# Antibody Fv design against a Ycfa family protein

Target, a Ycfa family protein: MSNKLLPVPRRELIRRLGKLGFVGPFPGAGHEYMSRGLLEVRIPNPHGSDISTALLQKILKRAGISREEWFDTD

Starting Fv, numbered sequentially along each chain: VH: QVQLVQSGAEVKKPGSSVKVSCKASGGTISKHTLSWVRQAPGQGLEWMGGILSSFGIINYAQKFQGRVTITADESTSTAYMELSSLRSEDTAVYYCARLPFRYGNFFDIWGQGTMVTVSS VL: DIQMTQSPSTLSASVGDRVTITCRASRDILNFLAWYQQKPGKAPKLLIYLADTLESGVPSRFSGSGSGTEFTLTISSLQPDDFATYYCQQAYKTPPATFGGGTKVEIK

The two are predicted to dock like this:
Amino acid sequence: MSNKLLPVPRRELIRRLGKLGFVGPFPGAGHEYMSRGLLEVRIPNPHGSDISTALLQKILKRAGISREEWFDTD
Amino acid sequence: QVQLVQSGAEVKKPGSSVKVSCKASGGTISKHTLSWVRQAPGQGLEWMGGILSSFGIINYAQKFQGRVTITADESTSTAYMELSSLRSEDTAVYYCARLPFRYGNFFDIWGQGTMVTVSS
Amino acid sequence: DIQMTQSPSTLSASVGDRVTITCRASRDILNFLAWYQQKPGKAPKLLIYLADTLESGVPSRFSGSGSGTEFTLTISSLQPDDFATYYCQQAYKTPPATFGGGTKVEIK
Repeated sequence: MSNKLLPVPRRELIRRLGKLGFVGPFPGAGHEYMSRGLLEVRIPNPHGSDISTALLQKILKRAGISREEWFDTD
Repeated sequence: QVQLVQSGAEVKKPGSSVKVSCKASGGTISKHTLSWVRQAPGQGLEWMGGILSSFGIINYAQKFQGRVTITADESTSTAYMELSSLRSEDTAVYYCARLPFRYGNFFDIWGQGTMVTVSS
Repeated sequence: DIQMTQSPSTLSASVGDRVTITCRASRDILNFLAWYQQKPGKAPKLLIYLADTLESGVPSRFSGSGSGTEFTLTISSLQPDDFATYYCQQAYKTPPATFGGGTKVEIK
């Protein structure tokens, strides 16, 4: 049974990406990013709001992270 | 379980090119960053570049920009590194090495190395 | 780019000795540091990642410590199999991966 993606705070995104081997956040042009190997993933700044499910899905796809891997970090 | 097997030793003349292969057996290369690291005789380890073929990403160390070309053939699970305009200073053992999927930017599996000797 | 400085460059020791190797980073790399062992004619082998976590199959006599800019690799009781060259590597901001200059552990 797969769980549905839920919005998460920015700090939770960073924490879970860290568990998956991403390093950062680092300053970048316009936005901070985290990296793993040659992958760089832009970290949104929603100014206190959660990162939406739609945006989270795009981030995970860019990061090469499956739903299973994401849920294993909770 | 996964092994990286590299092509054999080569002797090259200055000004020529060399192309070293690195084949993954027991696994795939497409989702892992595969890097090339060289070691000149009696010296340390020097990162040359890497490829993450599933995302179409290639990165070269600035020192080698313009002389190195890294490619991959996913159908054969083989990566290639080509170094052109060879000089005697390019004499080294060339390794391919894999980053783990989950633990950051560490090289968990290395090929056996390929000795490239550049001499006239 | 982050520079890594290892010391000593060469270390002579006897079987049973406690051996300590240090690695310094040019800036704060938190705990993103790896240690590799390399024997002559062989590829490097990952020993420790994230400063203090042993890779699977690595003997418990190996340990790592440190954070920030200073890190150590310790072999609590040197064995004949441990005579090799050891490299540190920063894993904080890559590419490029940056390695220390190496420490050769020789038999006394």

All structures here are computed, and each gain or loss in binding is a model's prediction about that variant's interface rather than a measurement.

## Heavy-chain G50→Y

Heavy-chain G50, in CDR-H2, only grazes target L38. With tyrosine here, predicted affinity decreases sharply, and the mutant has no reliable binding pose. Glycine has no side chain, so the likely problem is a lack of room for the ring. The starting sequence remains the working design.

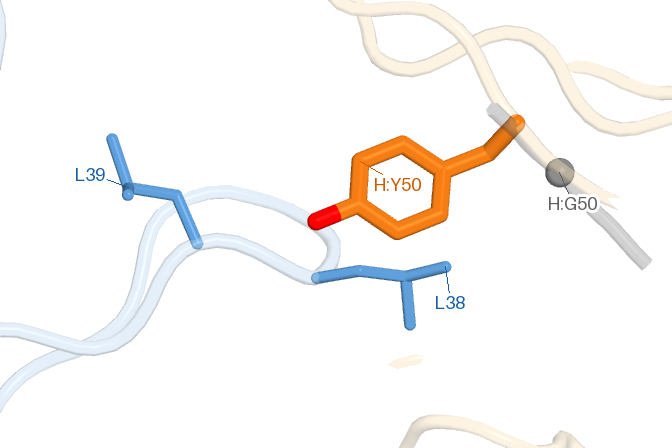
Heavy-chain G50→Y near target L38 and L39, with the old side chain gray, the new one orange and target residues blue. Each close-up shows one of several predicted models, with close polar atoms joined by dashes; some don't hold up in repeat predictions, and the text doesn't count them.

## Light-chain A97→W

Light-chain A97, in CDR-L3, makes no lasting contact with the target. The tryptophan mutant increases predicted affinity and becomes the working design.

W97 lies against target G37, where the absence of a side chain leaves backbone that a flat indole can cover. It probably fills space that alanine cannot reach. Elsewhere, heavy-chain Y103 picks up target F22 and V23, and the backbone of light-chain K93 hydrogen-bonds to target S35, while light-chain Y92 loses target V23.

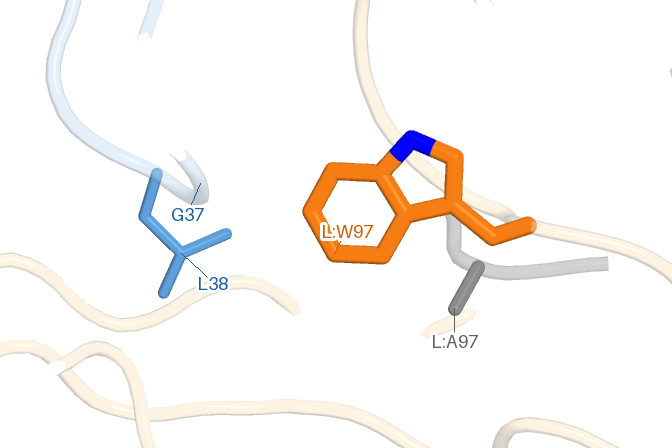
Light-chain A97→W with target G37 and L38.

## Heavy-chain G50→I

Isoleucine replaces heavy-chain G50, which still just brushes target L38. The result is a large decrease in predicted affinity, and the change is dropped. As with tyrosine, no dependable pose emerges. Since a ring and a branched aliphatic group fare alike, bulk itself seems to be the difficulty.

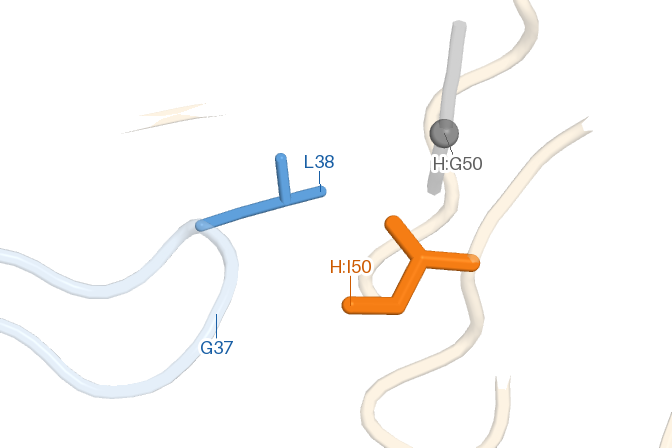
Heavy-chain G50→I with target G37 and L38.

## Heavy-chain Y103→Q

Heavy-chain Y103, in CDR-H3, rests against target G18, F22 and V23, where a helix runs into a loop. Glutamine increases predicted affinity by a wide margin, so this mutant is the new working design.

Q103 keeps target G18 and V23, adds G21 and hydrogen-bonds to the backbone of F22. A slim, flexible amide probably suits this exposed backbone better than a rigid ring does. Light-chain W97 also gains target L38, while heavy-chain I57 loses target L39.

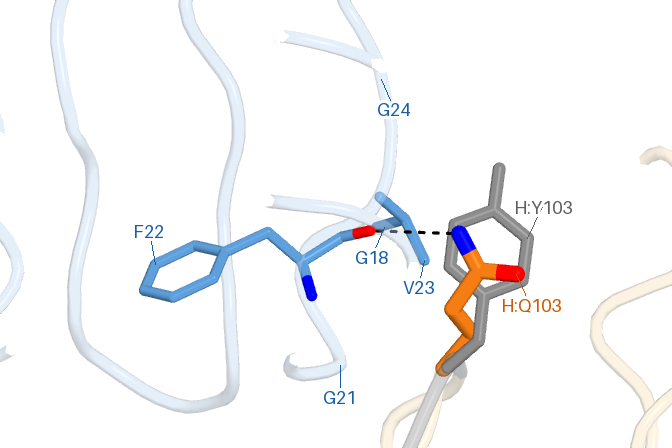
Heavy-chain Y103→Q with target G18, G21, F22, V23 and G24.

## Heavy-chain R102→Y

Heavy-chain R102, also in CDR-H3, has only a glancing contact with target G21. Predicted affinity decreases steeply with tyrosine, and arginine stays.

Y102 is just as marginal against target G21, but neighboring heavy-chain Q103 loses target G18 and G21 along with its hydrogen bond to the F22 backbone. This suggests that R102 matters indirectly, by supporting the loop shape that places Q103.

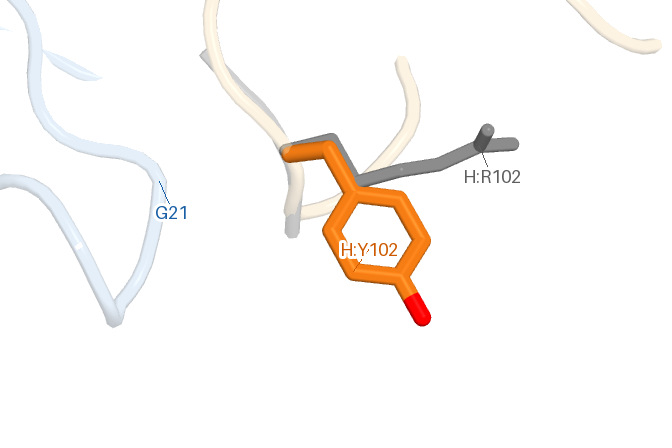
Heavy-chain R102→Y with target G21.

## Heavy-chain L99→I, light-chain F32→Y and light-chain K93→S

Heavy-chain L99 in CDR-H3 skims target G37, light-chain F32 in CDR-L1 contacts target V23, and light-chain K93 in CDR-L3 lies on target F26. Together the three changes increase predicted affinity, and all enter the working design.

Heavy-chain I99 sits firmly against target G37. Light-chain Y32 keeps target V23, adds F26 and hydrogen-bonds to the G24 backbone. Light-chain S93 contacts target F26 and Y33, with hydrogen bonds to Y33 and, through its own backbone, to S35. Heavy-chain T33 also gains target G37, and heavy-chain I57 regains target L39. The added hydroxyls plausibly help by finding polar partners beside hydrophobic surface, but this mutant cannot apportion the credit.

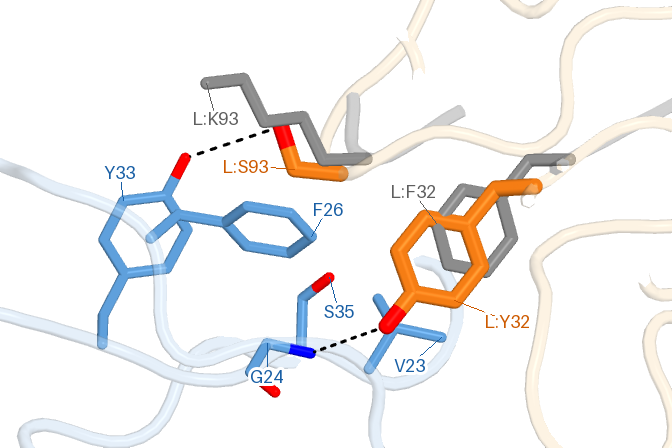
Light-chain K93→S and F32→Y with target V23, G24, F26, Y33 and S35.

## Heavy-chain F101→L

Heavy-chain F101, in CDR-H3, leans on R36 in a target strand. Leucine leaves predicted affinity essentially unchanged and is not adopted. L101 makes the same contact, so an aromatic ring appears unnecessary against this arginine.

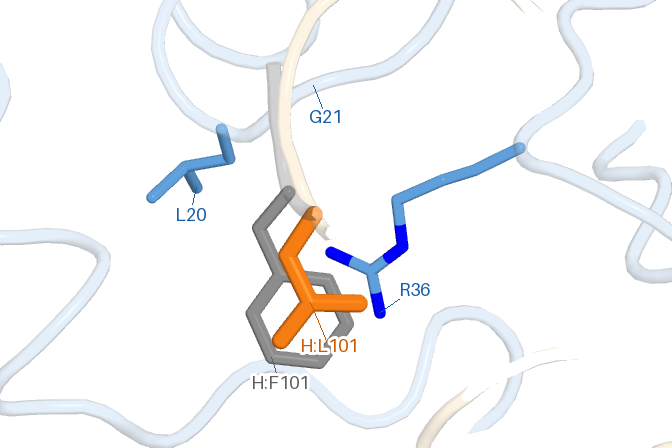
Heavy-chain F101→L with target L20, G21 and R36.

## Heavy-chain I57→L, P100→G and F101→L

Heavy-chain I57 in CDR-H2 covers target L38 and L39. In CDR-H3, P100 has no persistent target contact, and F101 lies against target R36. Predicted affinity decreases for the combination, so the working design stands.

Both leucines preserve the old contacts, L101 adds a backbone-to-backbone hydrogen bond with target G21, and G100 stays clear of the target. Heavy-chain K31 gains a salt bridge to target E69, and heavy-chain L52 gains target L38. However, heavy-chain I99 loses target G37, and light-chain W97 loses target L38. Trading rigid proline for glycine may loosen CDR-H3, although that change is not isolated here.

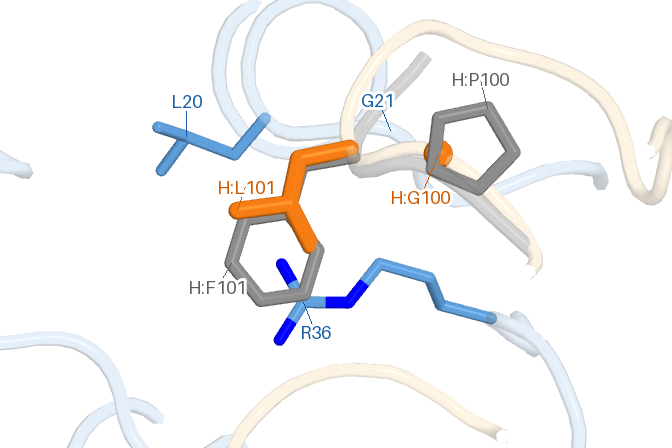
Heavy-chain F101→L and P100→G with target L20, G21 and R36.

## Heavy-chain G104→N, heavy-chain N105→M and light-chain S93→K

In CDR-H3, heavy-chain G104 brushes target G21 and V23, and N105 hydrogen-bonds to the target G37 backbone. Light-chain S93 contacts target F26 and Y33 and hydrogen-bonds to Y33 and S35. This mutant shows a large decrease in predicted affinity and is set aside.

Heavy-chain N104 only grazes target G21. Heavy-chain M105 spreads over target V23, R36 and G37 without the hydrogen bond, and light-chain K93 touches target F26 and P27 with neither of serine's bonds. Heavy-chain Q103 also loses target G18 and its bond to F22. Gains elsewhere, including heavy-chain F55 on target A63, apparently cannot offset the lost polar contacts, though no single change can be blamed.

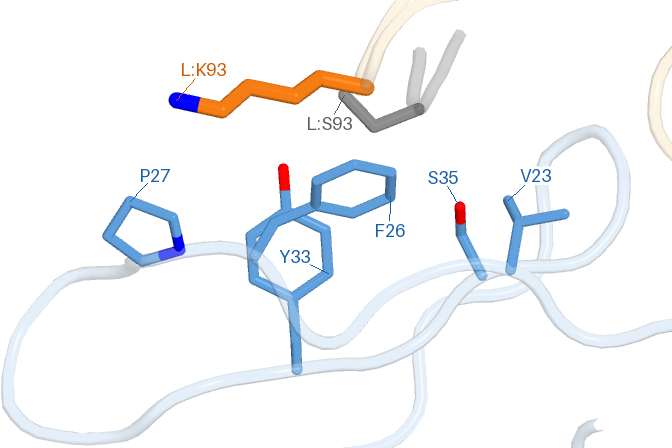
Light-chain S93→K with target V23, F26, P27, Y33 and S35.

## Heavy-chain S54→L

Heavy-chain S54, in CDR-H2, has no regular contact with the target. Predicted affinity holds about level with leucine, and serine is kept. Nearby heavy-chain L52 gains target L38, but L54 itself finds no partner, which probably explains why its extra hydrophobic surface adds nothing.

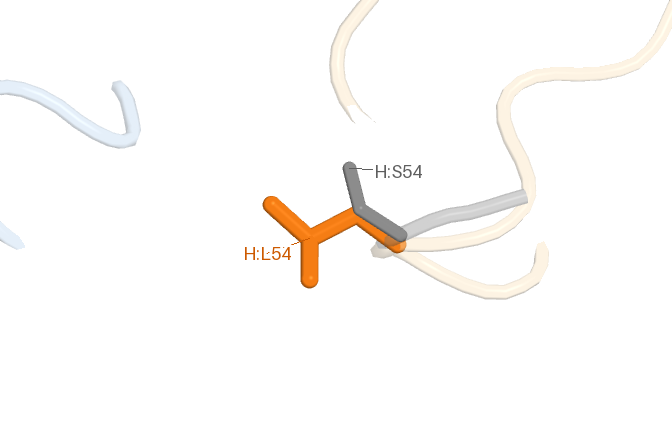
Heavy-chain S54→L, with no target residue close enough to be drawn.

## Heavy-chain I57→L

Heavy-chain I57, which lies across target L38 and L39, now changes to leucine on its own. There is no appreciable shift in predicted affinity, so isoleucine stays.

L57 covers both target leucines, suggesting that either branching pattern fits. Heavy-chain L52 gains target L38, while heavy-chain I99 loses target G37. With I57→L and F101→L each neutral alone, P100→G is the likelier cause of their shared mutant's decrease, though a combined effect remains possible.

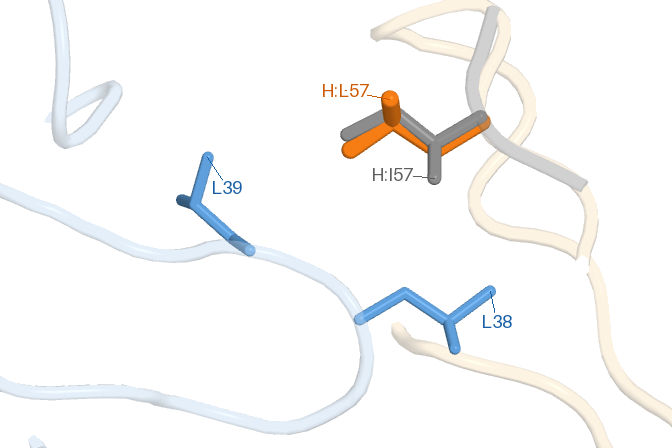
Heavy-chain I57→L with target L38 and L39.

## Heavy-chain I57→G

This change removes the heavy-chain side chain at 57 that contacts target L38 and L39. Predicted affinity decreases, and the working design keeps I57.

G57 loses target L39 and hardly reaches L38. Heavy-chain L52 again picks up target L38, but light-chain Y32 loses its bond to the target G24 backbone. Taken with the leucine result, this points to a need for hydrophobic bulk at 57.

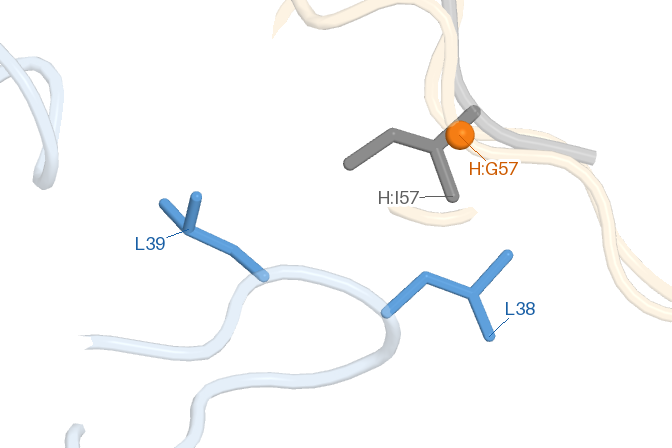
Heavy-chain I57→G with target L38 and L39.

## Light-chain Y32→F

Light-chain Y32 contacts target V23 and F26 and hydrogen-bonds to the G24 backbone. Returning to phenylalanine decreases predicted affinity, so tyrosine stays.

F32 retains only target V23. The residues differ by just a hydroxyl, which likely anchors the ring to the target loop and holds it against F26. This supports a real contribution from F32→Y in the mutant that introduced it.

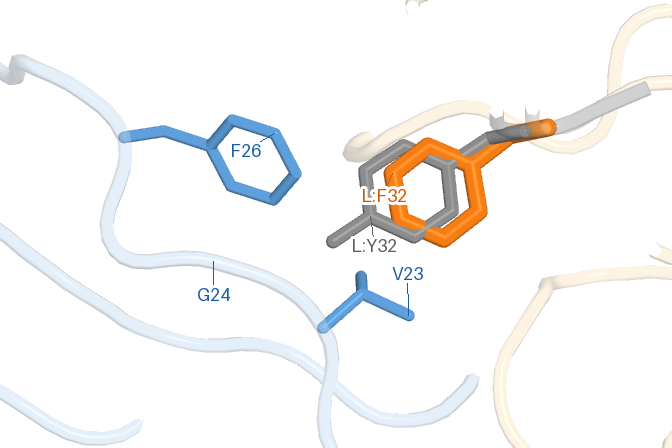
Light-chain Y32→F with target V23, G24 and F26.

## Heavy-chain N105→T

Heavy-chain N105 forms a hydrogen bond with the target G37 backbone. Threonine brings a steep decrease in predicted affinity and is not carried forward.

T105 makes only faint contact with target V23 and G37, and the bond is gone. Threonine is polar but probably too short to reach, while the methionine tried earlier has length without a comparable polar group. Asparagine appears to supply both the reach and the chemistry.

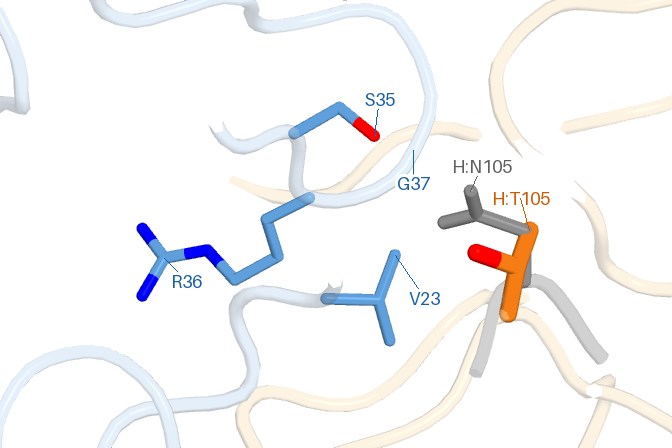
Heavy-chain N105→T with target V23, S35, R36 and G37.

## Light-chain Y92→E

Light-chain Y92, in CDR-L3, rests on target F26. With glutamate, predicted affinity decreases, and the change is discarded. E92 still touches target F26, so the contacts alone do not explain the result. A charged carboxylate is probably a poorer neighbor for that ring than another aromatic group.

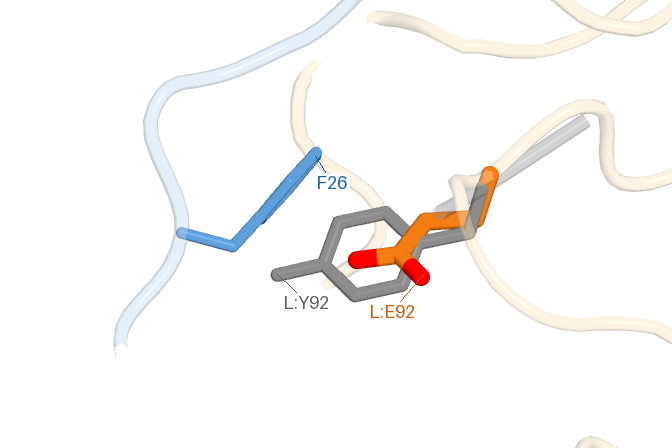
Light-chain Y92→E with target F26.

## Heavy-chain F101→M

Methionine replaces heavy-chain F101 against target R36. Predicted affinity stays much the same, and phenylalanine is retained. M101 keeps the contact, as leucine does, suggesting that various sizable nonpolar side chains serve here.

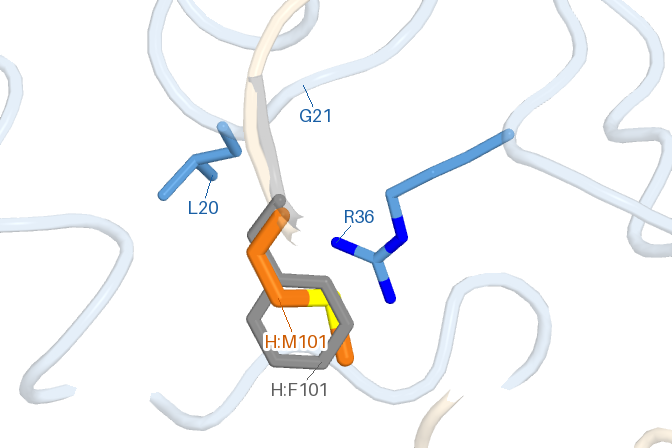
Heavy-chain F101→M with target L20, G21 and R36.

## The resulting design

The best design carries heavy-chain L99→I and Y103→Q with light-chain F32→Y, K93→S and A97→W. Its predicted affinity shows a large increase over the start, and its interface is modelled with confidence.

Final Fv: VH: QVQLVQSGAEVKKPGSSVKVSCKASGGTISKHTLSWVRQAPGQGLEWMGGILSSFGIINYAQKFQGRVTITADESTSTAYMELSSLRSEDTAVYYCARIPFRQGNFFDIWGQGTMVTVSS VL: DIQMTQSPSTLSASVGDRVTITCRASRDILNYLAWYQQKPGKAPKLLIYLADTLESGVPSRFSGSGSGTEFTLTISSLQPDDFATYYCQQAYSTPPWTFGGGTKVEIK

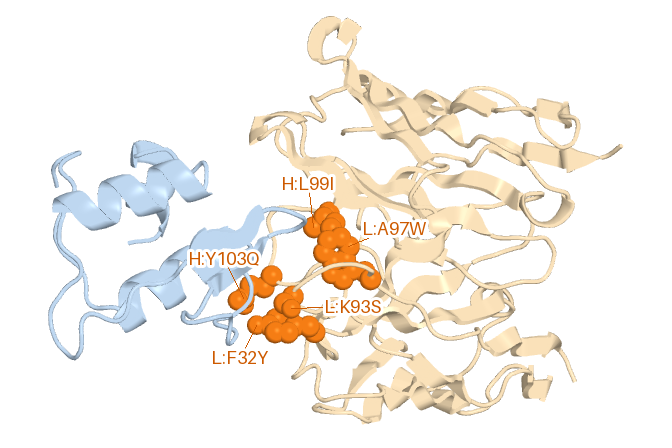
The whole final complex, with the target pale blue, the binder pale orange and side chains that differ from the start as orange spheres.

## What this target wants from a binder

The predictions favor close cover of target G37, L38 and L39. Light-chain W97 supplies a broad ring over G37 and L38, and heavy-chain 57 needs an aliphatic side chain, with isoleucine and leucine about equal. Heavy-chain T33, L52, F55, N59 and I99 and light-chain P95 complete this patch. Against target R36, heavy-chain 101 accepts phenylalanine, leucine or methionine.

They also favor polar groups that reach exposed target backbone: heavy-chain Q103 to F22, heavy-chain N105 to G37 and light-chain Y32 to G24. Target F26 is best met by an aromatic residue at light-chain 92 rather than glutamate. Light-chain S93 fits beside target Y33 and S35, although its benefit is never isolated.

The predictions disfavor bulk at heavy-chain G50, tyrosine in place of heavy-chain R102, glycine at heavy-chain 57 and removal of those hydrogen bonds to the target backbone. Heavy-chain P100 and G104 are safest left alone, though the evidence comes only from combined changes. Hydrophobic surface that reaches nothing, as at heavy-chain 54, brings no predicted gain.